# Designing a minibinder against a Photobacterium polysaccharide deacetylase family protein

The target is a Photobacterium protein of the divergent polysaccharide deacetylase family, possibly just one domain of it. The binder is a helical miniprotein of 94 residues. All structures and effects here come from a prediction model, so real binding may differ.

Target sequence: MAKSRVLRKWALALVFASLGAPSGAFAAKLAIVIDDLGYQPMPEALSALPAQISVSILPDTPYDQATSQLAHRQRRDVLLHMPMEPLHRAPLEMATLTRQMDQQTFQRTLRSGLARVPDAIAVNNHMGSALTQNPQAMGWVMEVLSEQGLFFLDSRTTAKSVALKQAERQNVPALRRHVFLDHLSTEKFISQQLSRAIRQAKTNGYAIAIGHPYPVTLDVLGQALPQLEAQGIQLVRLSELSPSY

Starting binder: SRERLFRLMADYMSEFSRAFSDKERGYLREKYRDAAEFEGEDFREALQFLVEDAAFFFEEYYEEEYGNASAKLERFRARQQRFVRRIRRELRRL

Here is the predicted structure of the unmutated complex.
Amino acid sequence: MAKSRVLRKWALALVFASLGAPSGAFAAKLAIVIDDLGYQPMPEALSALPAQISVSILPDTPYDQATSQLAHRQRRDVLLHMPMEPLHRAPLEMATLTRQMDQQTFQRTLRSGLARVPDAIAVNNHMGSALTQNPQAMGWVMEVLSEQGLFFLDSRTTAKSVALKQAERQNVPALRRHVFLDHLSTEKFISQQLSRAIRQAKTNGYAIAIGHPYPVTLDVLGQALPQLEAQGIQLVRLSELSPSY
Amino acid sequence: SRERLFRLMADYMSEFSRAFSDKERGYLREKYRDAAEFEGEDFREALQFLVEDAAFFFEEYYEEEYGNASAKLERFRARQQRFVRRIRRELRRL
Repeated sequence: MAKSRVLRKWALALVFASLGAPSGAFAAKLAIVIDDLGYQPMPEALSALPAQISVSILPDTPYDQATSQLAHRQRRDVLLHMPMEPLHRAPLEMATLTRQMDQQTFQRTLRSGLARVPDAIAVNNHMGSALTQNPQAMGWVMEVLSEQGLFFLDSRTTAKSVALKQAERQNVPALRRHVFLDHLSTEKFISQQLSRAIRQAKTNGYAIAIGHPYPVTLDVLGQALPQLEAQGIQLVRLSELSPSY
Repeated sequence: SRERLFRLMADYMSEFSRAFSDKERGYLREKYRDAAEFEGEDFREALQFLVEDAAFFFEEYYEEEYGNASAKLERFRARQQRFVRRIRRELRRL
């Protein structure tokens, strides 16, 4: 708020020498979601990041409800990080949605996950390279989200995901990830991915980046986020990008 | 063409693979496979990011070797840069 007053004051001072009027110009928007919370208390480094950082919480984890409540008090957007069947054999979370489940079991499992993360306003998939390719399964997901007024964030763990198409069919608002920050957990790679997200935001008006609560990721964000406004980027909560709330 | 660009990217990853760690090679192979599933602008974007990531990994390798700079290292980098320019040119033609 203070920076916008200074900017307006500076813009007025330049009116006689410049064609630049800041009014009516869009700042490019960046949303950042931190996935895989719930097995540990929220890291202090994450709590110290701007409140615009959204969080996604794994259900049925020791700190799922406590993390949901804390993030909500911090005025963050909260997502349910719903485990979904991957293509590759891997250890699964206890309540993973699978292609083998019937509709009743599938949707009961999803509703149970939502109950564990009571402040969630959206759902994104944890894993899900197999499930998100399945139109029937994703249709069942969108049915529950439609009933509860929630939106979907497609983590895009596969290029073959049908999640956005299925959301559209059921009038569920949906967004998709543009950049993964930390496939490799090095400072240089994470900084490069953040720069990519910034470039995409400038090109397309917005971008969505997903990261994890690794110390190196949170450290890179802590150093970089205060400089976003000077780069023409507005950090926003994920819900600020959803067309229908 | 899409096929030509895809073969150029595979050739690049093979020719410069010694500059990449095992994790970096795994990452690049995964993104190459994923790119095959896209069409149109999504394919172009996926390939653009793939070559950006590979070039980034190569520059890290070059920086690590710079203290022992040699004519062979500089020729290797020059070949890599030429390959990257060729791929980017093909991307613009899509």

The site centers on a target helix carrying K188, F189, Q192, Q193, R196, R199 and Q200. Beside it are R176 on a strand and loop residues including R156, A159, K160, H183 and L184. The surface is rich in positive charge, with a hydrophobic patch at L184 and F189.

At the start, the binder's third helix lays F56 and F57 over that patch and pairs E52 and D53 with the target's R196. Its second helix supplies Y27 and E37, and the loop between them supplies F38. Each variant is compared with the incumbent, the best design so far.

## 1. D34E, E37G, F57M

Predicted binding is much weaker with these three mutations, and the model cannot place the binder reliably. In the incumbent, binder D34 only grazes target A159, E37 forms a salt bridge with K160, and F57 rests against L184 and F189.

Glycine removes the charge and tends to destabilize a helix, while methionine replaces a rigid ring with a flexible chain. Either could be costly, but their effects cannot be separated here. The starting design stays.

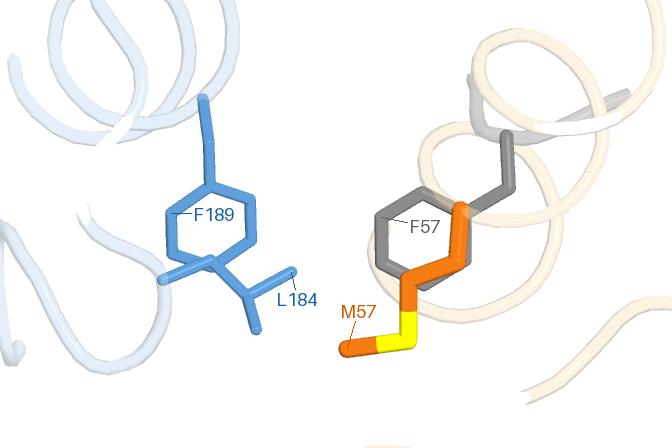
F57M beside target L184 and F189, with the old side chain gray, the new one orange and target residues blue. Dashes in these pictures mark polar contacts in a single prediction; the text follows the consensus of the predictions, so the two can differ.

## 2. F38Y

This mutation is computed to be favorable. The binder's loop residue F38 lies against target R156 and A159. Tyrosine keeps the A159 contact and makes a hydrogen bond to R156.

The likely advantage is that the ring still covers the small alanine, while the added hydroxyl offers the arginine a polar partner. F38Y is carried forward.

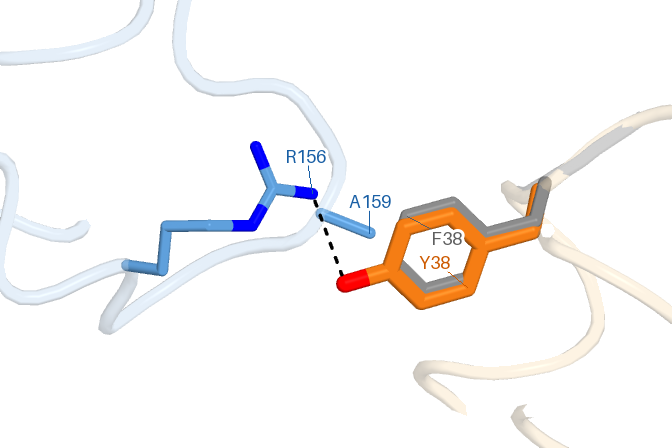
F38Y with target R156 and A159.

## 3. F49W

Predicted affinity is far lower with F49W, and no dependable complex emerges. Binder F49, on the third helix, sits against target R196 and Q200.

Tryptophan often stacks well with arginine, but its larger ring may not fit here, or may disturb the salt bridges around R196. Without a reliable structure, that remains an inference. The incumbent keeps F49.

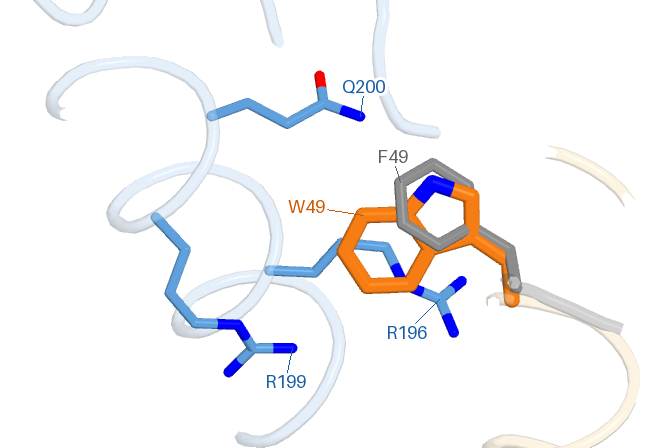
F49W near target R196, R199 and Q200.

## 4. K31L, D34V

Together, K31L and D34V are computed to be strongly unfavorable, leaving the binding mode uncertain. Both positions are on the binder's second helix, where K31 brushes target H183 and D34 brushes A159.

Such light contacts do not explain so large a change. Replacing two charges with hydrophobic groups may affect the binder itself, and valine is a poor helix former. Neither mutation is kept.

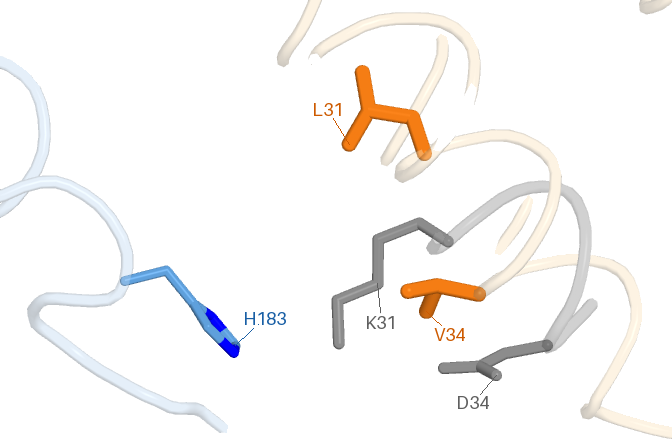
K31L and D34V near target H183, with the variant overlaid on the earlier pose.

## 5. R2K, E37D, Y38L

This combination gives weaker predicted binding. Binder position 2, on the first helix, has no lasting target contact with either side chain, and D37 preserves the salt bridge to target K160.

The visible loss is at position 38, where leucine still touches A159 but cannot hydrogen-bond to R156. That makes Y38L the main suspect, although this variant does not isolate it. The incumbent is unchanged.

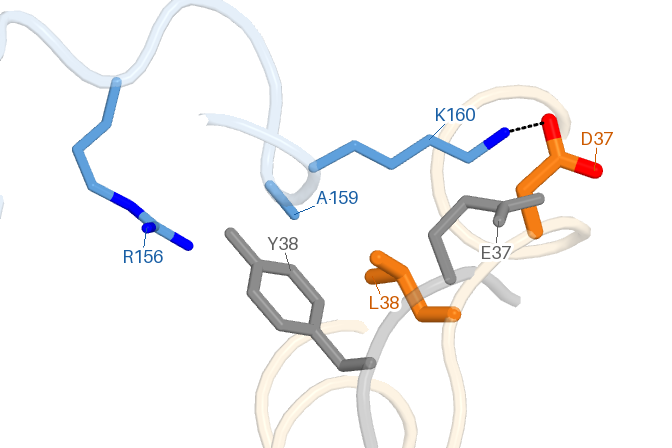
E37D and Y38L with target R156, A159 and K160.

## 6. K31Q, F49N

Predicted affinity is higher for this pair. Binder Q31 skims target H183, much as the lysine does. N49 gives up the phenylalanine's contact with Q200 but stays against R196, hydrogen-bonding to it through both side chain and backbone. Nearby, binder D53 gains a hydrogen bond to Q193.

A compact amide plausibly suits this crowded, polar spot better than a ring. K31Q also removes a positive charge near a basic surface, so the credit cannot go to F49N alone. Both mutations join the incumbent.

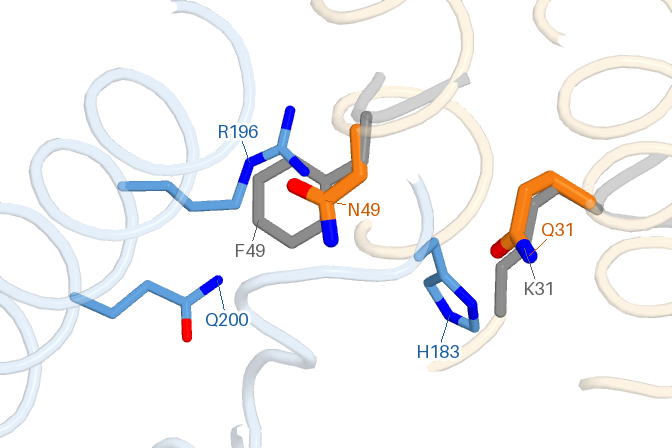
F49N and K31Q with target H183, R196 and Q200.

## 7. D42E

Predicted binding is essentially unchanged by D42E. Binder D42, early in the third helix, makes only marginal contact with target R156 and R176. The longer glutamate reaches R156 and forms a salt bridge.

An exposed ion pair often gains little, because it competes with water and restrains flexible side chains, which may be the case here. D42 stays.

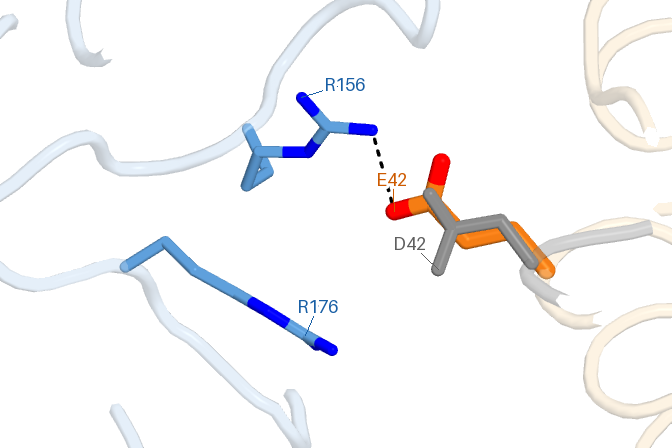
D42E with target R156 and R176.

## 8. D42K, E45K, E52S

These mutations are computed to be highly unfavorable, and the model finds no convincing placement. All three remove acids from the binder's third helix. In the incumbent, D42 lies near target R156 and R176, E45 pairs with R176 and hydrogen-bonds to Q200, and E52 bridges R196 and R199.

The lysines would face arginines, and serine is too short and uncharged to stand in for E52. Lost charge complementarity is a likely cause, though each mutation's share is unknown. The variant is dropped.

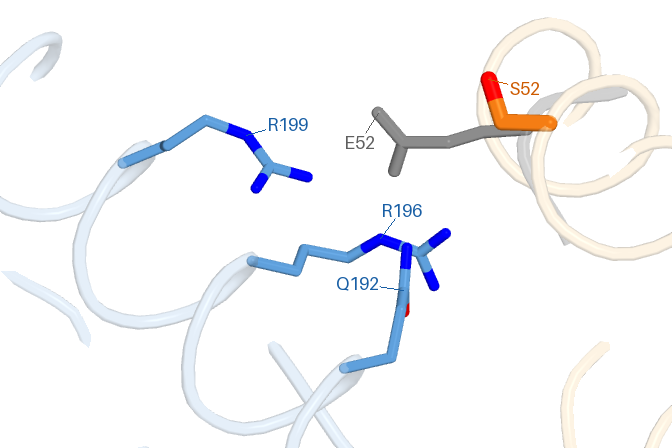
E52S near target Q192, R196 and R199, with the variant overlaid on the earlier pose.

## 9. Y38Q, F57W

With Y38Q and F57W, predicted affinity is much lower and the docking is unreliable. Binder Y38 lies against target R156 and A159, and F57 against L184 and F189.

Glutamine can hydrogen-bond but lacks the flat ring, while tryptophan may overfill the space at the hydrophobic patch. Both variants that alter F57 fare badly, but each carries other mutations too. The incumbent holds.

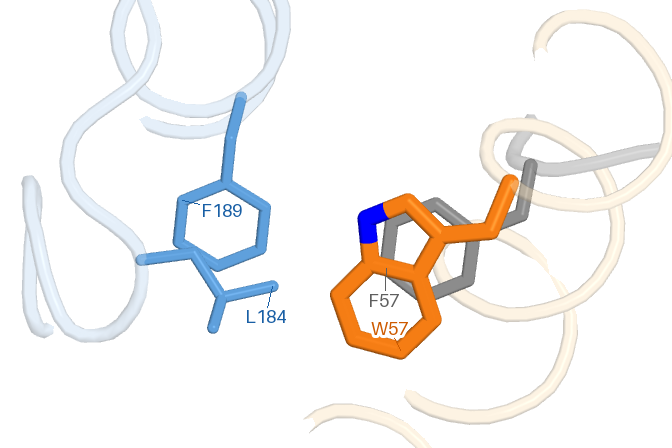
F57W beside target L184 and F189.

## 10. Y38L

On its own, Y38L makes predicted binding weaker. As in variant 5, the binder's leucine retains target A159 and loses R156.

In this incumbent, Y38 meets R156 by packing, with no steady hydrogen bond. That suggests the ring's reach to the arginine matters as well as the hydroxyl, and that hydrophobicity alone is not enough. Y38 is retained.

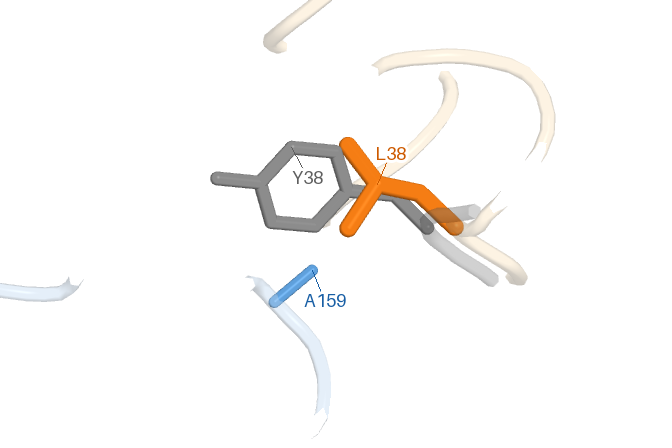
Y38L with target A159, with the old binder overlaid on the new pose.

## 11. Y27N, E45M, E52L

Predicted binding is far weaker for this set, with no well-defined complex. Binder Y27 nestles against target H183 and F189, a surface that the small asparagine is unlikely to cover.

Methionine and leucine are helix-friendly, but cannot replace the salt bridges from E45 to R176 or from E52 to R196 and R199. With both packing and charge altered, the cause is ambiguous. None of the three is carried forward.

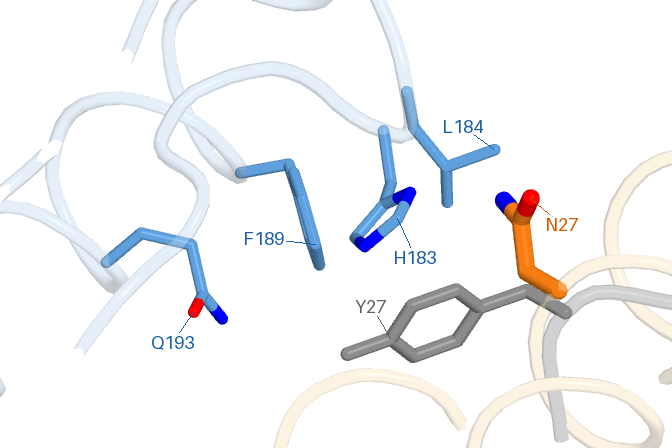
Y27N near target H183, L184, F189 and Q193, with the variant overlaid on the earlier pose.

## 12. K23F, Y27V, Y38D

The three together are computed to be very unfavorable, and the binder's position becomes uncertain. Binder K23, on the second helix, only just reaches target L184, while Y27 covers H183 and F189 and Y38 covers R156 and A159.

Phenylalanine near L184 and aspartate near R156 both look chemically reasonable. However, the variant also removes two interface rings, which probably outweighs any benefit. The incumbent remains.

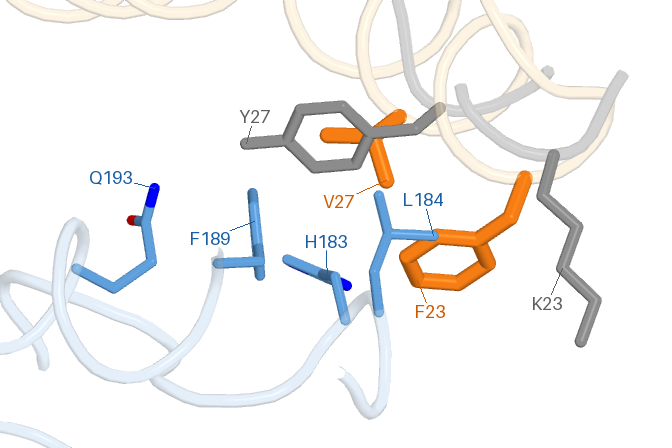
Y27V and K23F near target H183, L184, F189 and Q193, with the variant overlaid on the earlier pose.

## 13. D34F

D34F leaves predicted affinity about where it is. Binder D34 is at the fringe of the interface by target A159, and phenylalanine makes only glancing contact with T157 and A159.

The ring apparently finds no pocket to fill. This also shows that an acid is not essential here, so the loss of this charge alone is unlikely to explain variant 4. D34 is kept.

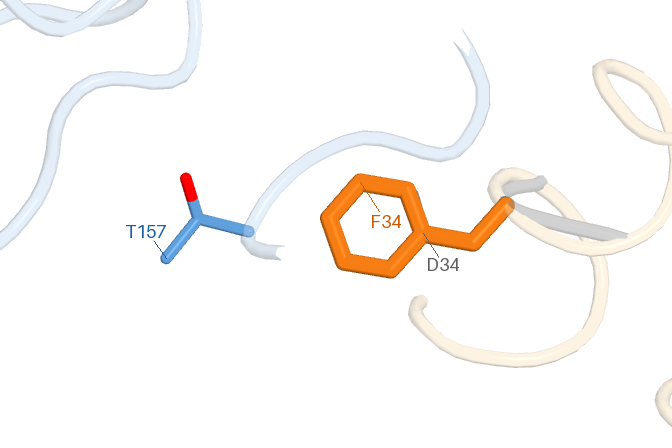
D34F with target T157, with the old binder overlaid on the new pose.

## 14. E15R

This charge reversal is computed to be neutral. Position 15 is on the binder's first helix, and neither side chain keeps contact with the target.

Compared with variant 8, it suggests that added positive charge is tolerable away from the target's arginines. The mutation is not adopted.

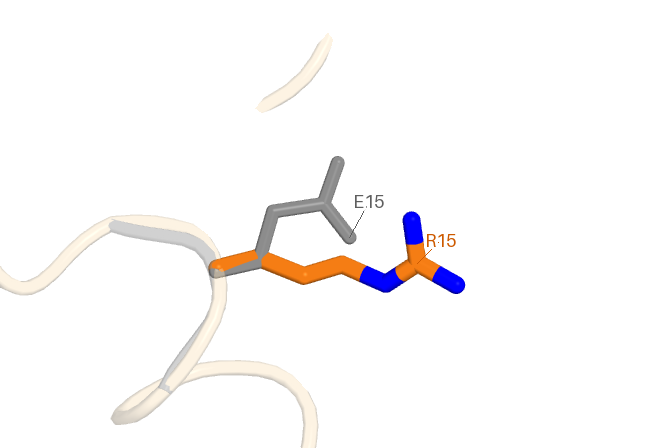
E15R, with the old binder overlaid on the new pose and no target residue close enough to draw.

## 15. E37D, E60L, F83R

Predicted binding is stronger with these mutations. Binder D37 keeps the salt bridge to target K160 and also lies snugly against it. On the third helix, L60 has less contact with K188 than E60 does. Position 83, on the fourth helix, stays clear of the target.

The contacts do not clearly explain the gain. The shorter acid may fit K160 better, but it also appears in the unfavorable variant 5 and is never tested alone. All three mutations are carried forward.

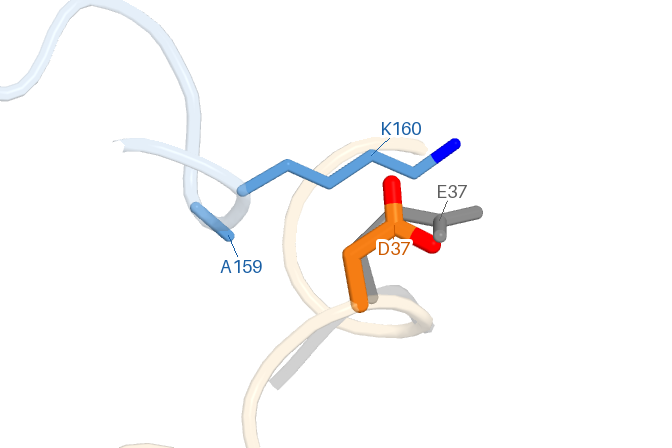
E37D with target A159 and K160.

## The overall best design

Variant 15 is the best design, combining K31Q, E37D, F38Y, F49N, E60L and F83R. Its predicted binding is much stronger than that of the start, and its interface is modelled with confidence.

Final binder: SRERLFRLMADYMSEFSRAFSDKERGYLREQYRDAADYEGEDFREALQNLVEDAAFFFELYYEEEYGNASAKLERFRARQQRRVRRIRRELRRL

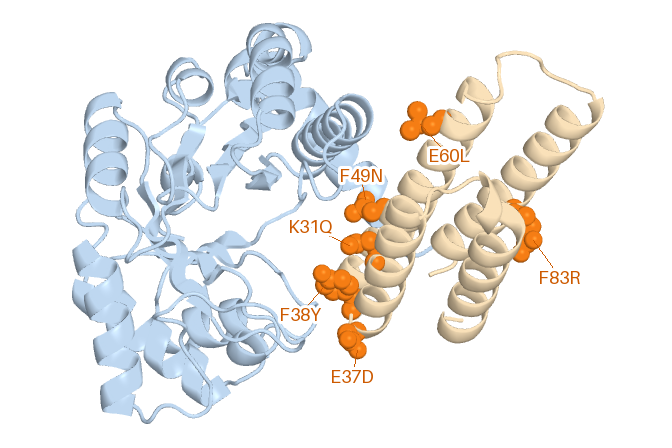
The final complex, with the target pale blue, the binder pale orange and side chains that differ from the start as orange spheres.

## What this target wants from a binder

The predictions favor an aromatic core. Binder Y27 covers target H183 and F189, F57 covers L184 and F189, and F56 lies against K188, F189 and Q192. At position 38, tyrosine does better than phenylalanine or leucine, spanning R156 and A159 and hydrogen-bonding to the arginine in the final model.

Around that core, they favor acids facing the target's basic residues: D37 with K160, D42 with R156 and R176, E45 with R176, E52 with R196 and R199, and D53 with R196. Position 49 appears to suit a small hydrogen-bonding side chain such as asparagine, although that evidence includes K31Q.

They argue against tryptophan at 49 and leucine at 38. Replacing Y27 or F57, or stripping acids from positions 42, 45 and 52, also looks risky, but is only tested in combinations. A ring at the peripheral position 34 or a charge reversal at the distant position 15 brings no predicted gain.